User: An aspartate on a loop of the target, a DUF4287 domain-containing protein, faces a cluster of arginines in this antibody Fv.

The target sequence is MSFQAYLDNIQTKTGKTPADFRTLAAKKGLAGPKGLLPGIKAGDVIAWLKQDFDLGHGHSMAIVALLKGMKKEGDK

The starting antibody is VH: QVQLVQSGAEVKKPGSSVKVSCKASGGDFSRSRIHWVRQAPGQGLEYLGYIRVSHGRTNYNEKFKGRVTITADKSTSTAYMELSSLRSEDTAVYYCARTDIAKSGYDDYYWGQGTMVTVSS VL: DVVMTQSPLSLPVTLGQPASISCRSSQSLKDMFGDADLYWFQQRPGQSPRRLIYKVSNRFSGVPDRFSGSGSGTDFTLKISRVEAEDVGVYYCMQEDFTLWTFGQGTKLEIK

Predicted complex (target, then binder):
Amino acid sequence: MSFQAYLDNIQTKTGKTPADFRTLAAKKGLAGPKGLLPGIKAGDVIAWLKQDFDLGHGHSMAIVALLKGMKKEGDK
Amino acid sequence: QVQLVQSGAEVKKPGSSVKVSCKASGGDFSRSRIHWVRQAPGQGLEYLGYIRVSHGRTNYNEKFKGRVTITADKSTSTAYMELSSLRSEDTAVYYCARTDIAKSGYDDYYWGQGTMVTVSS
Amino acid sequence: DVVMTQSPLSLPVTLGQPASISCRSSQSLKDMFGDADLYWFQQRPGQSPRRLIYKVSNRFSGVPDRFSGSGSGTDFTLKISRVEAEDVGVYYCMQEDFTLWTFGQGTKLEIK
Repeated sequence: MSFQAYLDNIQTKTGKTPADFRTLAAKKGLAGPKGLLPGIKAGDVIAWLKQDFDLGHGHSMAIVALLKGMKKEGDK
Repeated sequence: QVQLVQSGAEVKKPGSSVKVSCKASGGDFSRSRIHWVRQAPGQGLEYLGYIRVSHGRTNYNEKFKGRVTITADKSTSTAYMELSSLRSEDTAVYYCARTDIAKSGYDDYYWGQGTMVTVSS
Repeated sequence: DVVMTQSPLSLPVTLGQPASISCRSSQSLKDMFGDADLYWFQQRPGQSPRRLIYKVSNRFSGVPDRFSGSGSGTDFTLKISRVEAEDVGVYYCMQEDFTLWTFGQGTKLEIK
């Protein structure tokens, strides 16, 4: 499954776009333009995503990759 | 320690409904998913669906959609599974299972003791 | 929908010998890091299922190191290096897809 397919499935399930997750993560104090904020671990983001958006672990990891800038919209 | 205690065995007639309870203790129930899984005599595990307790969001196995309803009551830390229009092939042990989000981001898994539901004329 | 197929369905093993249980998915379970949300559960006679392995190869706390998991993509294996009497039971693979669970049929491990 490509990264974009992960993002598409997440949007179908949650109604949220990649841009929405960047905005929401910033509002939560989890991430910014340079990645996760100081002291924030991937597990903190995963817990937030599972709790608030009911994502599975793999889809949560996709959003972590997005927020860390390791992946972006359109990536394979 | 997390524990799940389910309601007692039930005998039901075809066409009726059953509602099984699953009382949780330990951890933070409001942060859990509660899953329901059944096992017909001598058969494997079959997934019914879950509820995310915090928001009440449910998702069901398509096979049971329209017959299964999963609910949770935060005030009593209890989840429920109701299965309607019962048939003999619904005779099974029904398990609740709980997943809690650990700080690592991985889930912990806990199972109830099971509830036997017998559907017979 | 993903189908999980286990083999064998019945596995008689001599005490102290290794056992190997196969689980195959109808679609690749590979995530973007090359891992999978593939789990193993054990159900001893008369008991509820208990957790063994998460994410293909990681043992849950309290699981003996004679249990190991491996595999990728569509093919996964649970191994028991030396079967003990307490290992009798049914073993299920399970995958999580969009938060829903899909179980294999189970493999009944027996001492012959």

Which residue is it, and how are mutants compared?

Reply: It is target D54, numbering sequentially along each chain. All structures and binding outcomes here are computed, and none comes from an assay. Each mutant is built on and compared with the template, the best design so far.

User: Label heavy-chain I101V with A102G as a gain, a loss or neutral for binding.

Reply: A predicted gain, and this becomes the template. In CDR-H3, valine rests against target A47 and K50 as isoleucine did, while heavy-chain position 102 has no lasting contact either way. The light-chain M32 backbone gains a hydrogen bond to target Y6. Smaller residues may help the loop settle, but neither mutation can take sole credit.

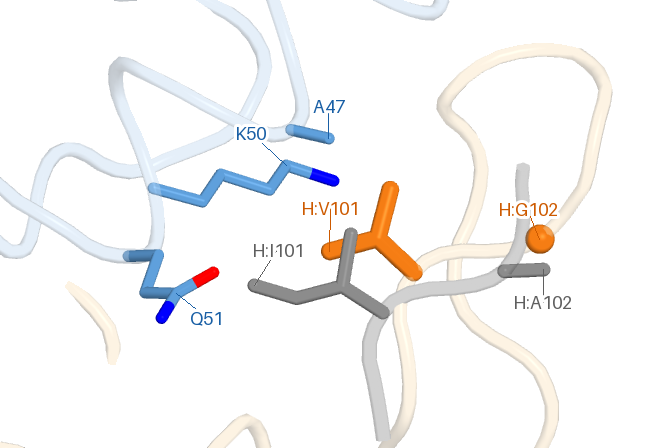
Heavy-chain I101V and A102G near target A47, K50 and Q51, with old side chains gray, new ones orange and target residues blue. Dashes in these pictures mark polar contacts in a single prediction; some don't hold up in repeat predictions, and the text doesn't count them.

User: Is binding worse or better with heavy-chain V101N and D107S?

Reply: Far worse, as predicted. The pair removes a nonpolar contact with target A47 and K50 and a salt bridge to that lysine. The mutant cannot be placed reliably, so its contacts are unknown.

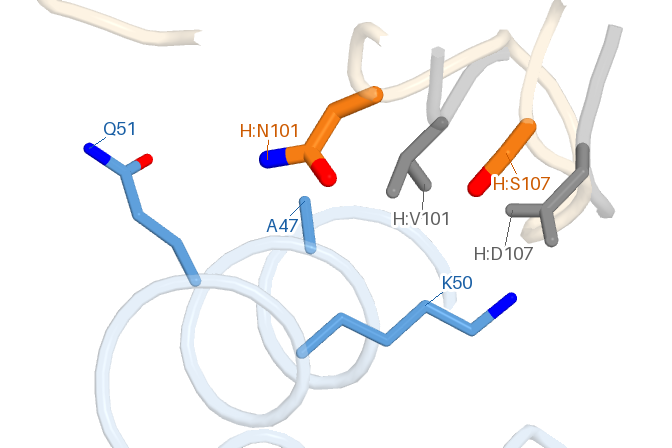
Heavy-chain V101N and D107S near target A47, K50 and Q51.

User: How do heavy-chain D107Q and light-chain T99G affect the bound state?

Reply: The modelled bound state is greatly stabilised, and both mutations join the template. Glutamine lies against target K50, replacing the salt bridge. In CDR-L3, threonine only grazed target K13 and D54 through G56, and glycine grazes just the aspartate. Hydrogen bonds shift elsewhere, with heavy-chain R52 gaining one to the target Q51 backbone and heavy-chain R33 and G105 each losing one. Either mutation could drive the improvement.

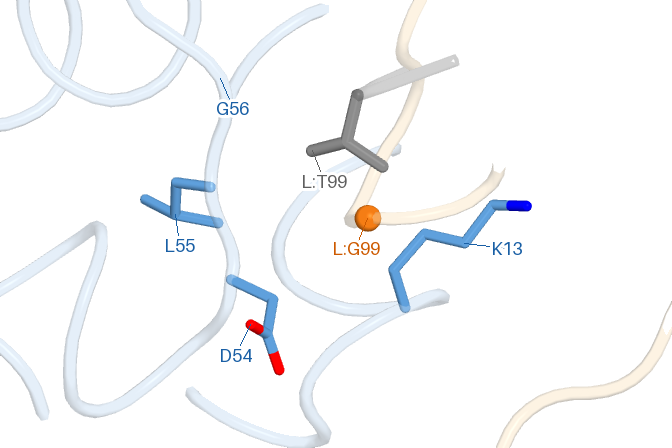
Light-chain T99G beside target K13, D54, L55 and G56.

User: What do light-chain M32I and F98Y do to the strength of the complex?

Reply: They are predicted to weaken it severely. The CDR-L1 methionine contacted target F3 and Y6, and the CDR-L3 phenylalanine nestled among target I10, K13, L55 and H59. A branched side chain or an added hydroxyl may fit poorly, but there is no dependable structure to check.

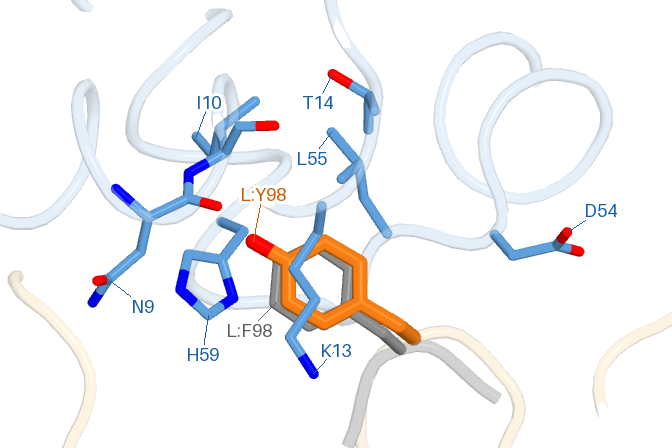
Light-chain F98Y among target I10, K13, L55 and H59.

User: Consider light-chain F33M with F98H. Does this raise, lower or preserve binding?

Reply: It lowers predicted binding sharply. Light-chain F33 covered target M61 and A62, and methionine lacks its flat ring. Histidine makes light-chain position 98 smaller and more polar. Either could cost hydrophobic contact, though the new arrangement is uncertain.

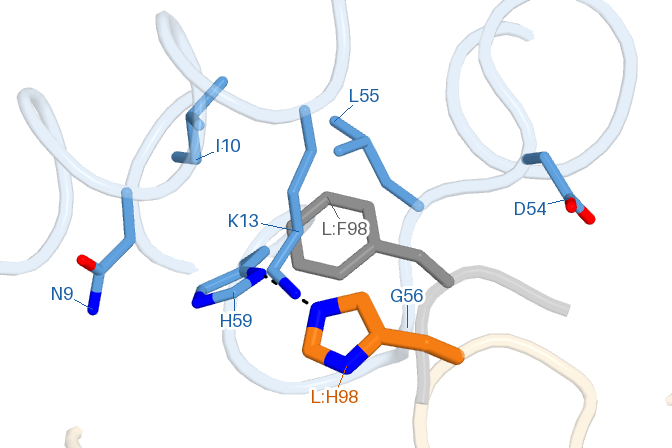
Light-chain F98H among target I10, K13, L55 and H59.

User: Is heavy-chain R31H with light-chain F98V a gain, a loss or neutral?

Reply: A large predicted loss. The CDR-H1 arginine lay along target Q51 and hydrogen-bonded to it through its backbone. Both replacements are shorter and may fail to reach their partners, but no trustworthy binding mode emerges.

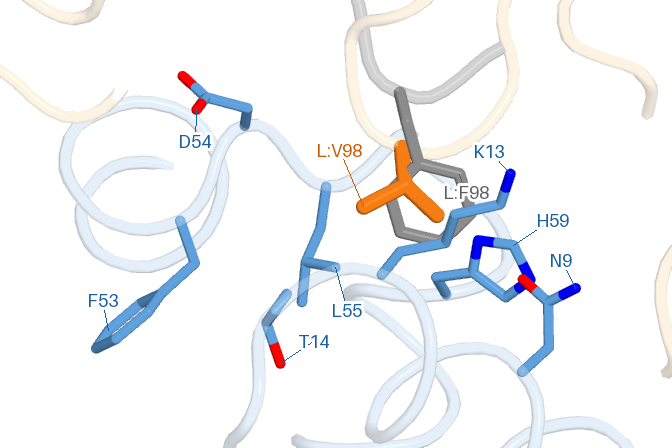
Light-chain F98V near target K13, L55 and H59.

User: Is binding worse or better with heavy-chain Y50W?

Reply: Better, by prediction, and the template takes it on. This CDR-H2 tyrosine both touched and hydrogen-bonded to target D54. Tryptophan keeps the contact without the bond, so its broader ring plausibly offers a fit worth more than the hydroxyl.

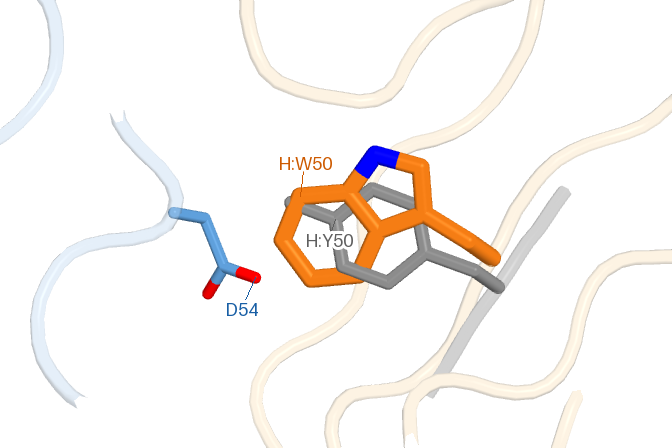
Heavy-chain Y50W beside target D54.

User: How would you characterise the impact of heavy-chain W50N and R57Y on the bound state?

Reply: It is strongly destabilised in the model. Target D54 loses both the tryptophan ring and a salt bridge from the CDR-H2 arginine, and neither replacement holds a contact. Uncovering that aspartate probably explains the drop.

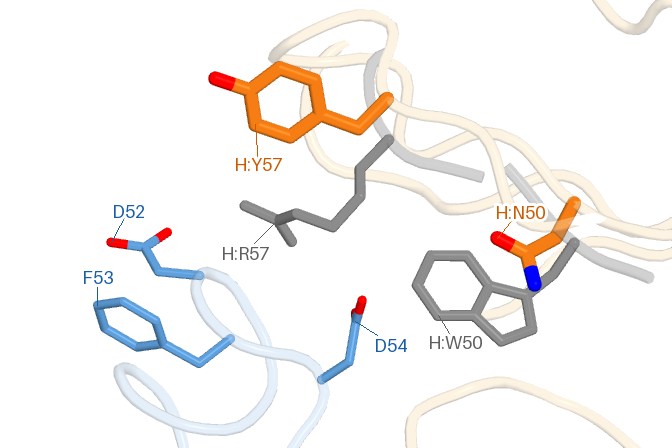
Heavy-chain W50N and R57Y near target D52, F53 and D54.

User: What does heavy-chain Q107E do to the strength of the complex?

Reply: It weakens the computed complex greatly. Glutamate stays against target K50 and even adds a salt bridge, but heavy-chain R31 and R52 lose some of their contacts with target Q51. The cost of stripping water from a charge may outweigh the ion pair. This hints that removing the acid helped in the earlier heavy-chain D107Q mutant.

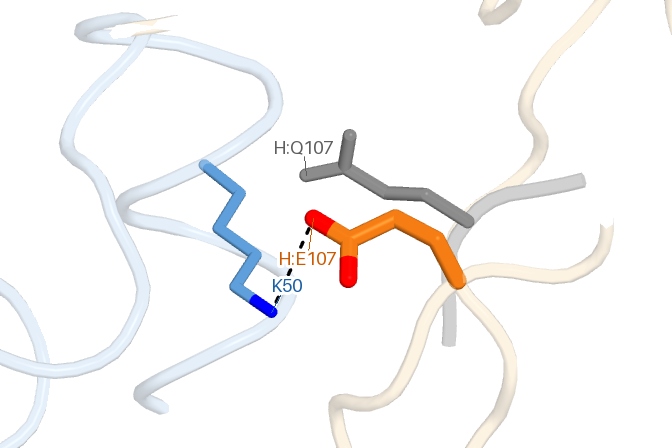
Heavy-chain Q107E beside target K50.

User: Consider light-chain K30S and D35G. Do they raise, lower or preserve binding?

Reply: They roughly preserve predicted binding, and the template stays as it is. In CDR-L1, serine skims target Y6 as lysine did. Glycine gives up the aspartate's contact and hydrogen bond with target H57, while heavy-chain R57 gains a bond to the target D52 backbone. The lost interaction seems dispensable or compensated.

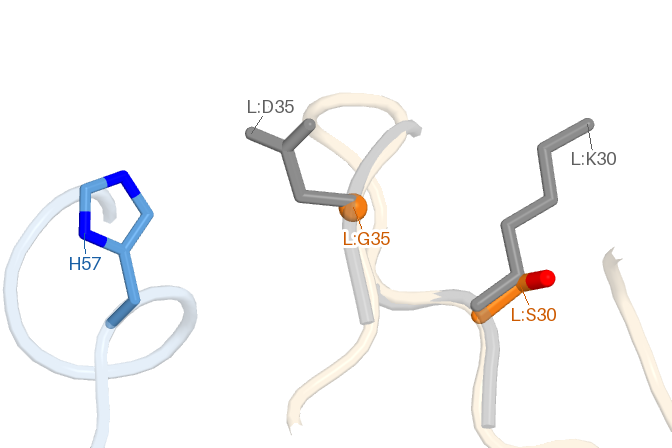
Light-chain K30S and D35G with target H57.

User: Label heavy-chain S54G with light-chain F98P as a gain, a loss or neutral.

Reply: A large computed loss. The CDR-H2 serine only brushed target Q51, whereas the phenylalanine pressed against target K13, L55 and H59. That makes the missing ring the likelier cause, although the mutations come together and yield no reliable structure.

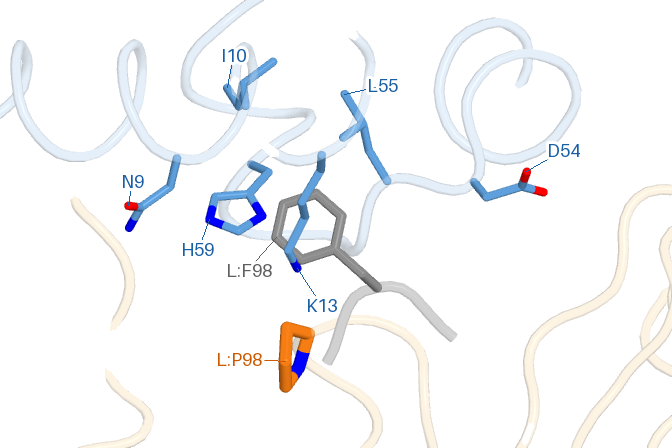
Light-chain F98P near target K13, L55 and H59.

User: Is binding worse or better with heavy-chain R52T?

Reply: It is expected to be far worse. This CDR-H2 arginine formed a salt bridge with target D54 and hydrogen bonds to the backbone of target K50 and Q51. Threonine manages only a hydrogen bond to the aspartate, and heavy-chain R31 and Q107 also lose contacts. Both reach and charge appear to matter.

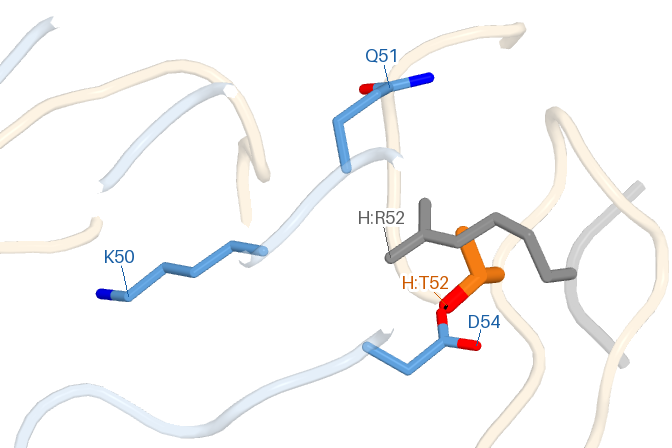
Heavy-chain R52T beside target K50, Q51 and D54.

User: How do heavy-chain R57H and S104H affect the bound state?

Reply: The predicted bound state is markedly destabilised. Heavy-chain position 57 loses its salt bridge to target D54, while position 104 in CDR-H3 remains at the fringe of target G43 and I46. The lost bridge is the more plausible cause, though it is not tested alone.

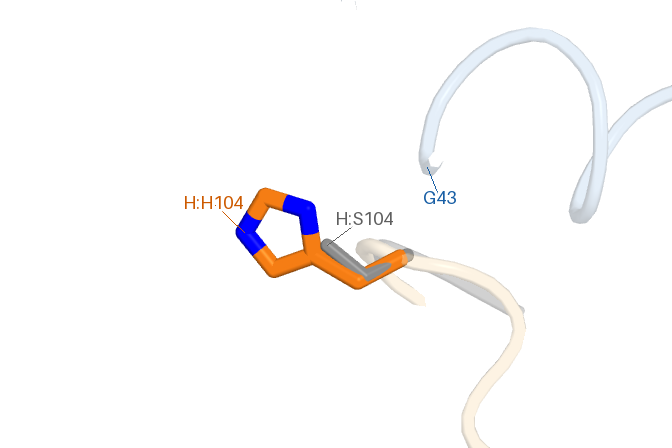
Heavy-chain S104H near target G43.

User: What does heavy-chain V101Q do to the strength of the complex?

Reply: It weakens the modelled complex substantially. Glutamine still meets target A47, but both it and heavy-chain Q107 are out of contact with target K50. A compact nonpolar residue probably suits the alanine and the lysine's hydrocarbon stem better than an amide does.

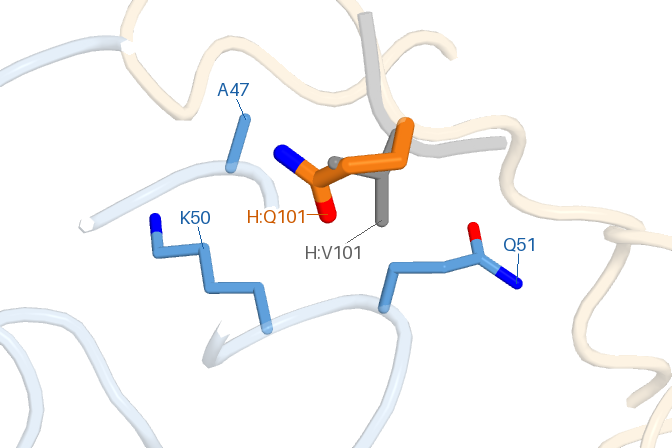
Heavy-chain V101Q near target A47, K50 and Q51.

User: Consider heavy-chain R33S. Does it raise, lower or preserve binding?

Reply: It lowers predicted binding steeply. The CDR-H1 arginine formed a salt bridge with target D54, and serine makes no lasting contact. No other contact changes, suggesting that the remaining arginines cannot make up for this one.

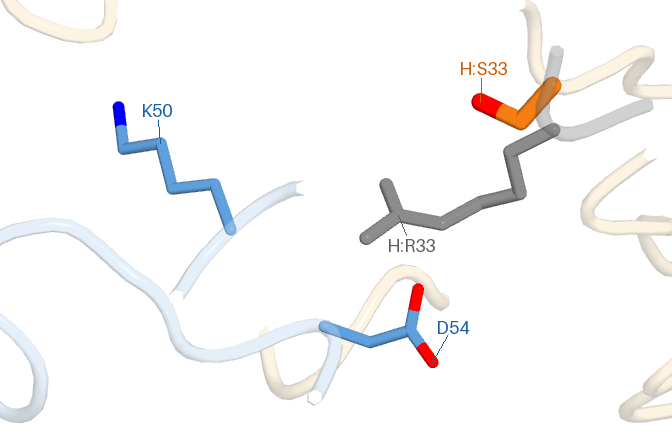
Heavy-chain R33S near target K50 and D54.

User: Is light-chain F98P alone a gain, a loss or neutral?

Reply: A large predicted loss. Proline scarcely reaches target K13 and H59 and leaves target L55 altogether, while heavy-chain R52 loses its bond to the target Q51 backbone. The mutation thus does harm without heavy-chain S54G, probably by removing the ring and perhaps by constraining the loop.

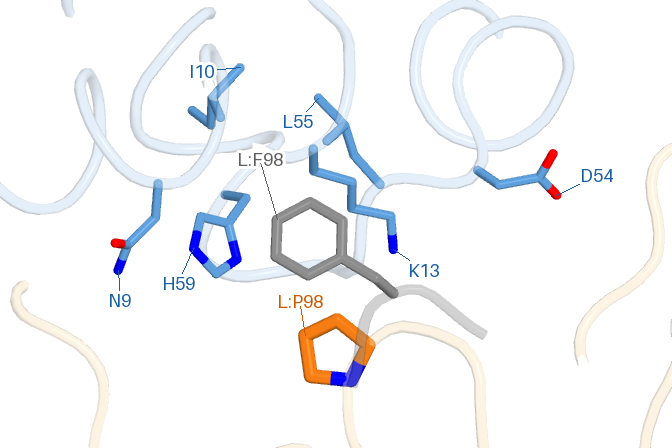
Light-chain F98P with target N9, I10, K13, L55 and H59.

User: Which design ranks best overall?

Reply: The one carrying heavy-chain Y50W, I101V, A102G and D107Q with light-chain T99G. It is predicted to bind far better than the start, with a confidently modelled interface.

Its sequence is VH: QVQLVQSGAEVKKPGSSVKVSCKASGGDFSRSRIHWVRQAPGQGLEYLGWIRVSHGRTNYNEKFKGRVTITADKSTSTAYMELSSLRSEDTAVYYCARTDVGKSGYQDYYWGQGTMVTVSS VL: DVVMTQSPLSLPVTLGQPASISCRSSQSLKDMFGDADLYWFQQRPGQSPRRLIYKVSNRFSGVPDRFSGSGSGTDFTLKISRVEAEDVGVYYCMQEDFGLWTFGQGTKLEIK

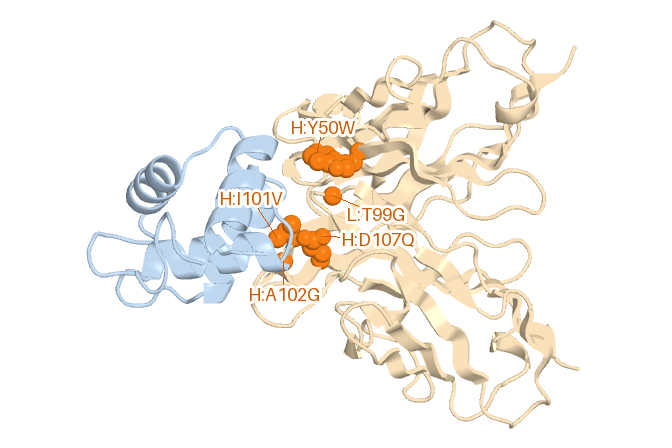
The whole final complex, with the target pale blue, the antibody pale orange and side chains that differ from the start as orange spheres.

User: What does this target want from a binder?

Reply: The predictions favor surrounding target D54 with arginines at heavy-chain 33, 52 and 57, plus tryptophan at heavy-chain 50. Around target A47 and K50, they favor a compact hydrophobic residue at heavy-chain 101 and neutral glutamine at heavy-chain 107. Target K13, L55 and H59 are best served by phenylalanine at light-chain 98. Light-chain M32 and F33 add nonpolar contacts, though neither is tested alone.

The predictions argue against shortening those arginines, putting an amide at heavy-chain 101, replacing light-chain F98, or placing an acid at heavy-chain 107 merely because a target lysine is within reach.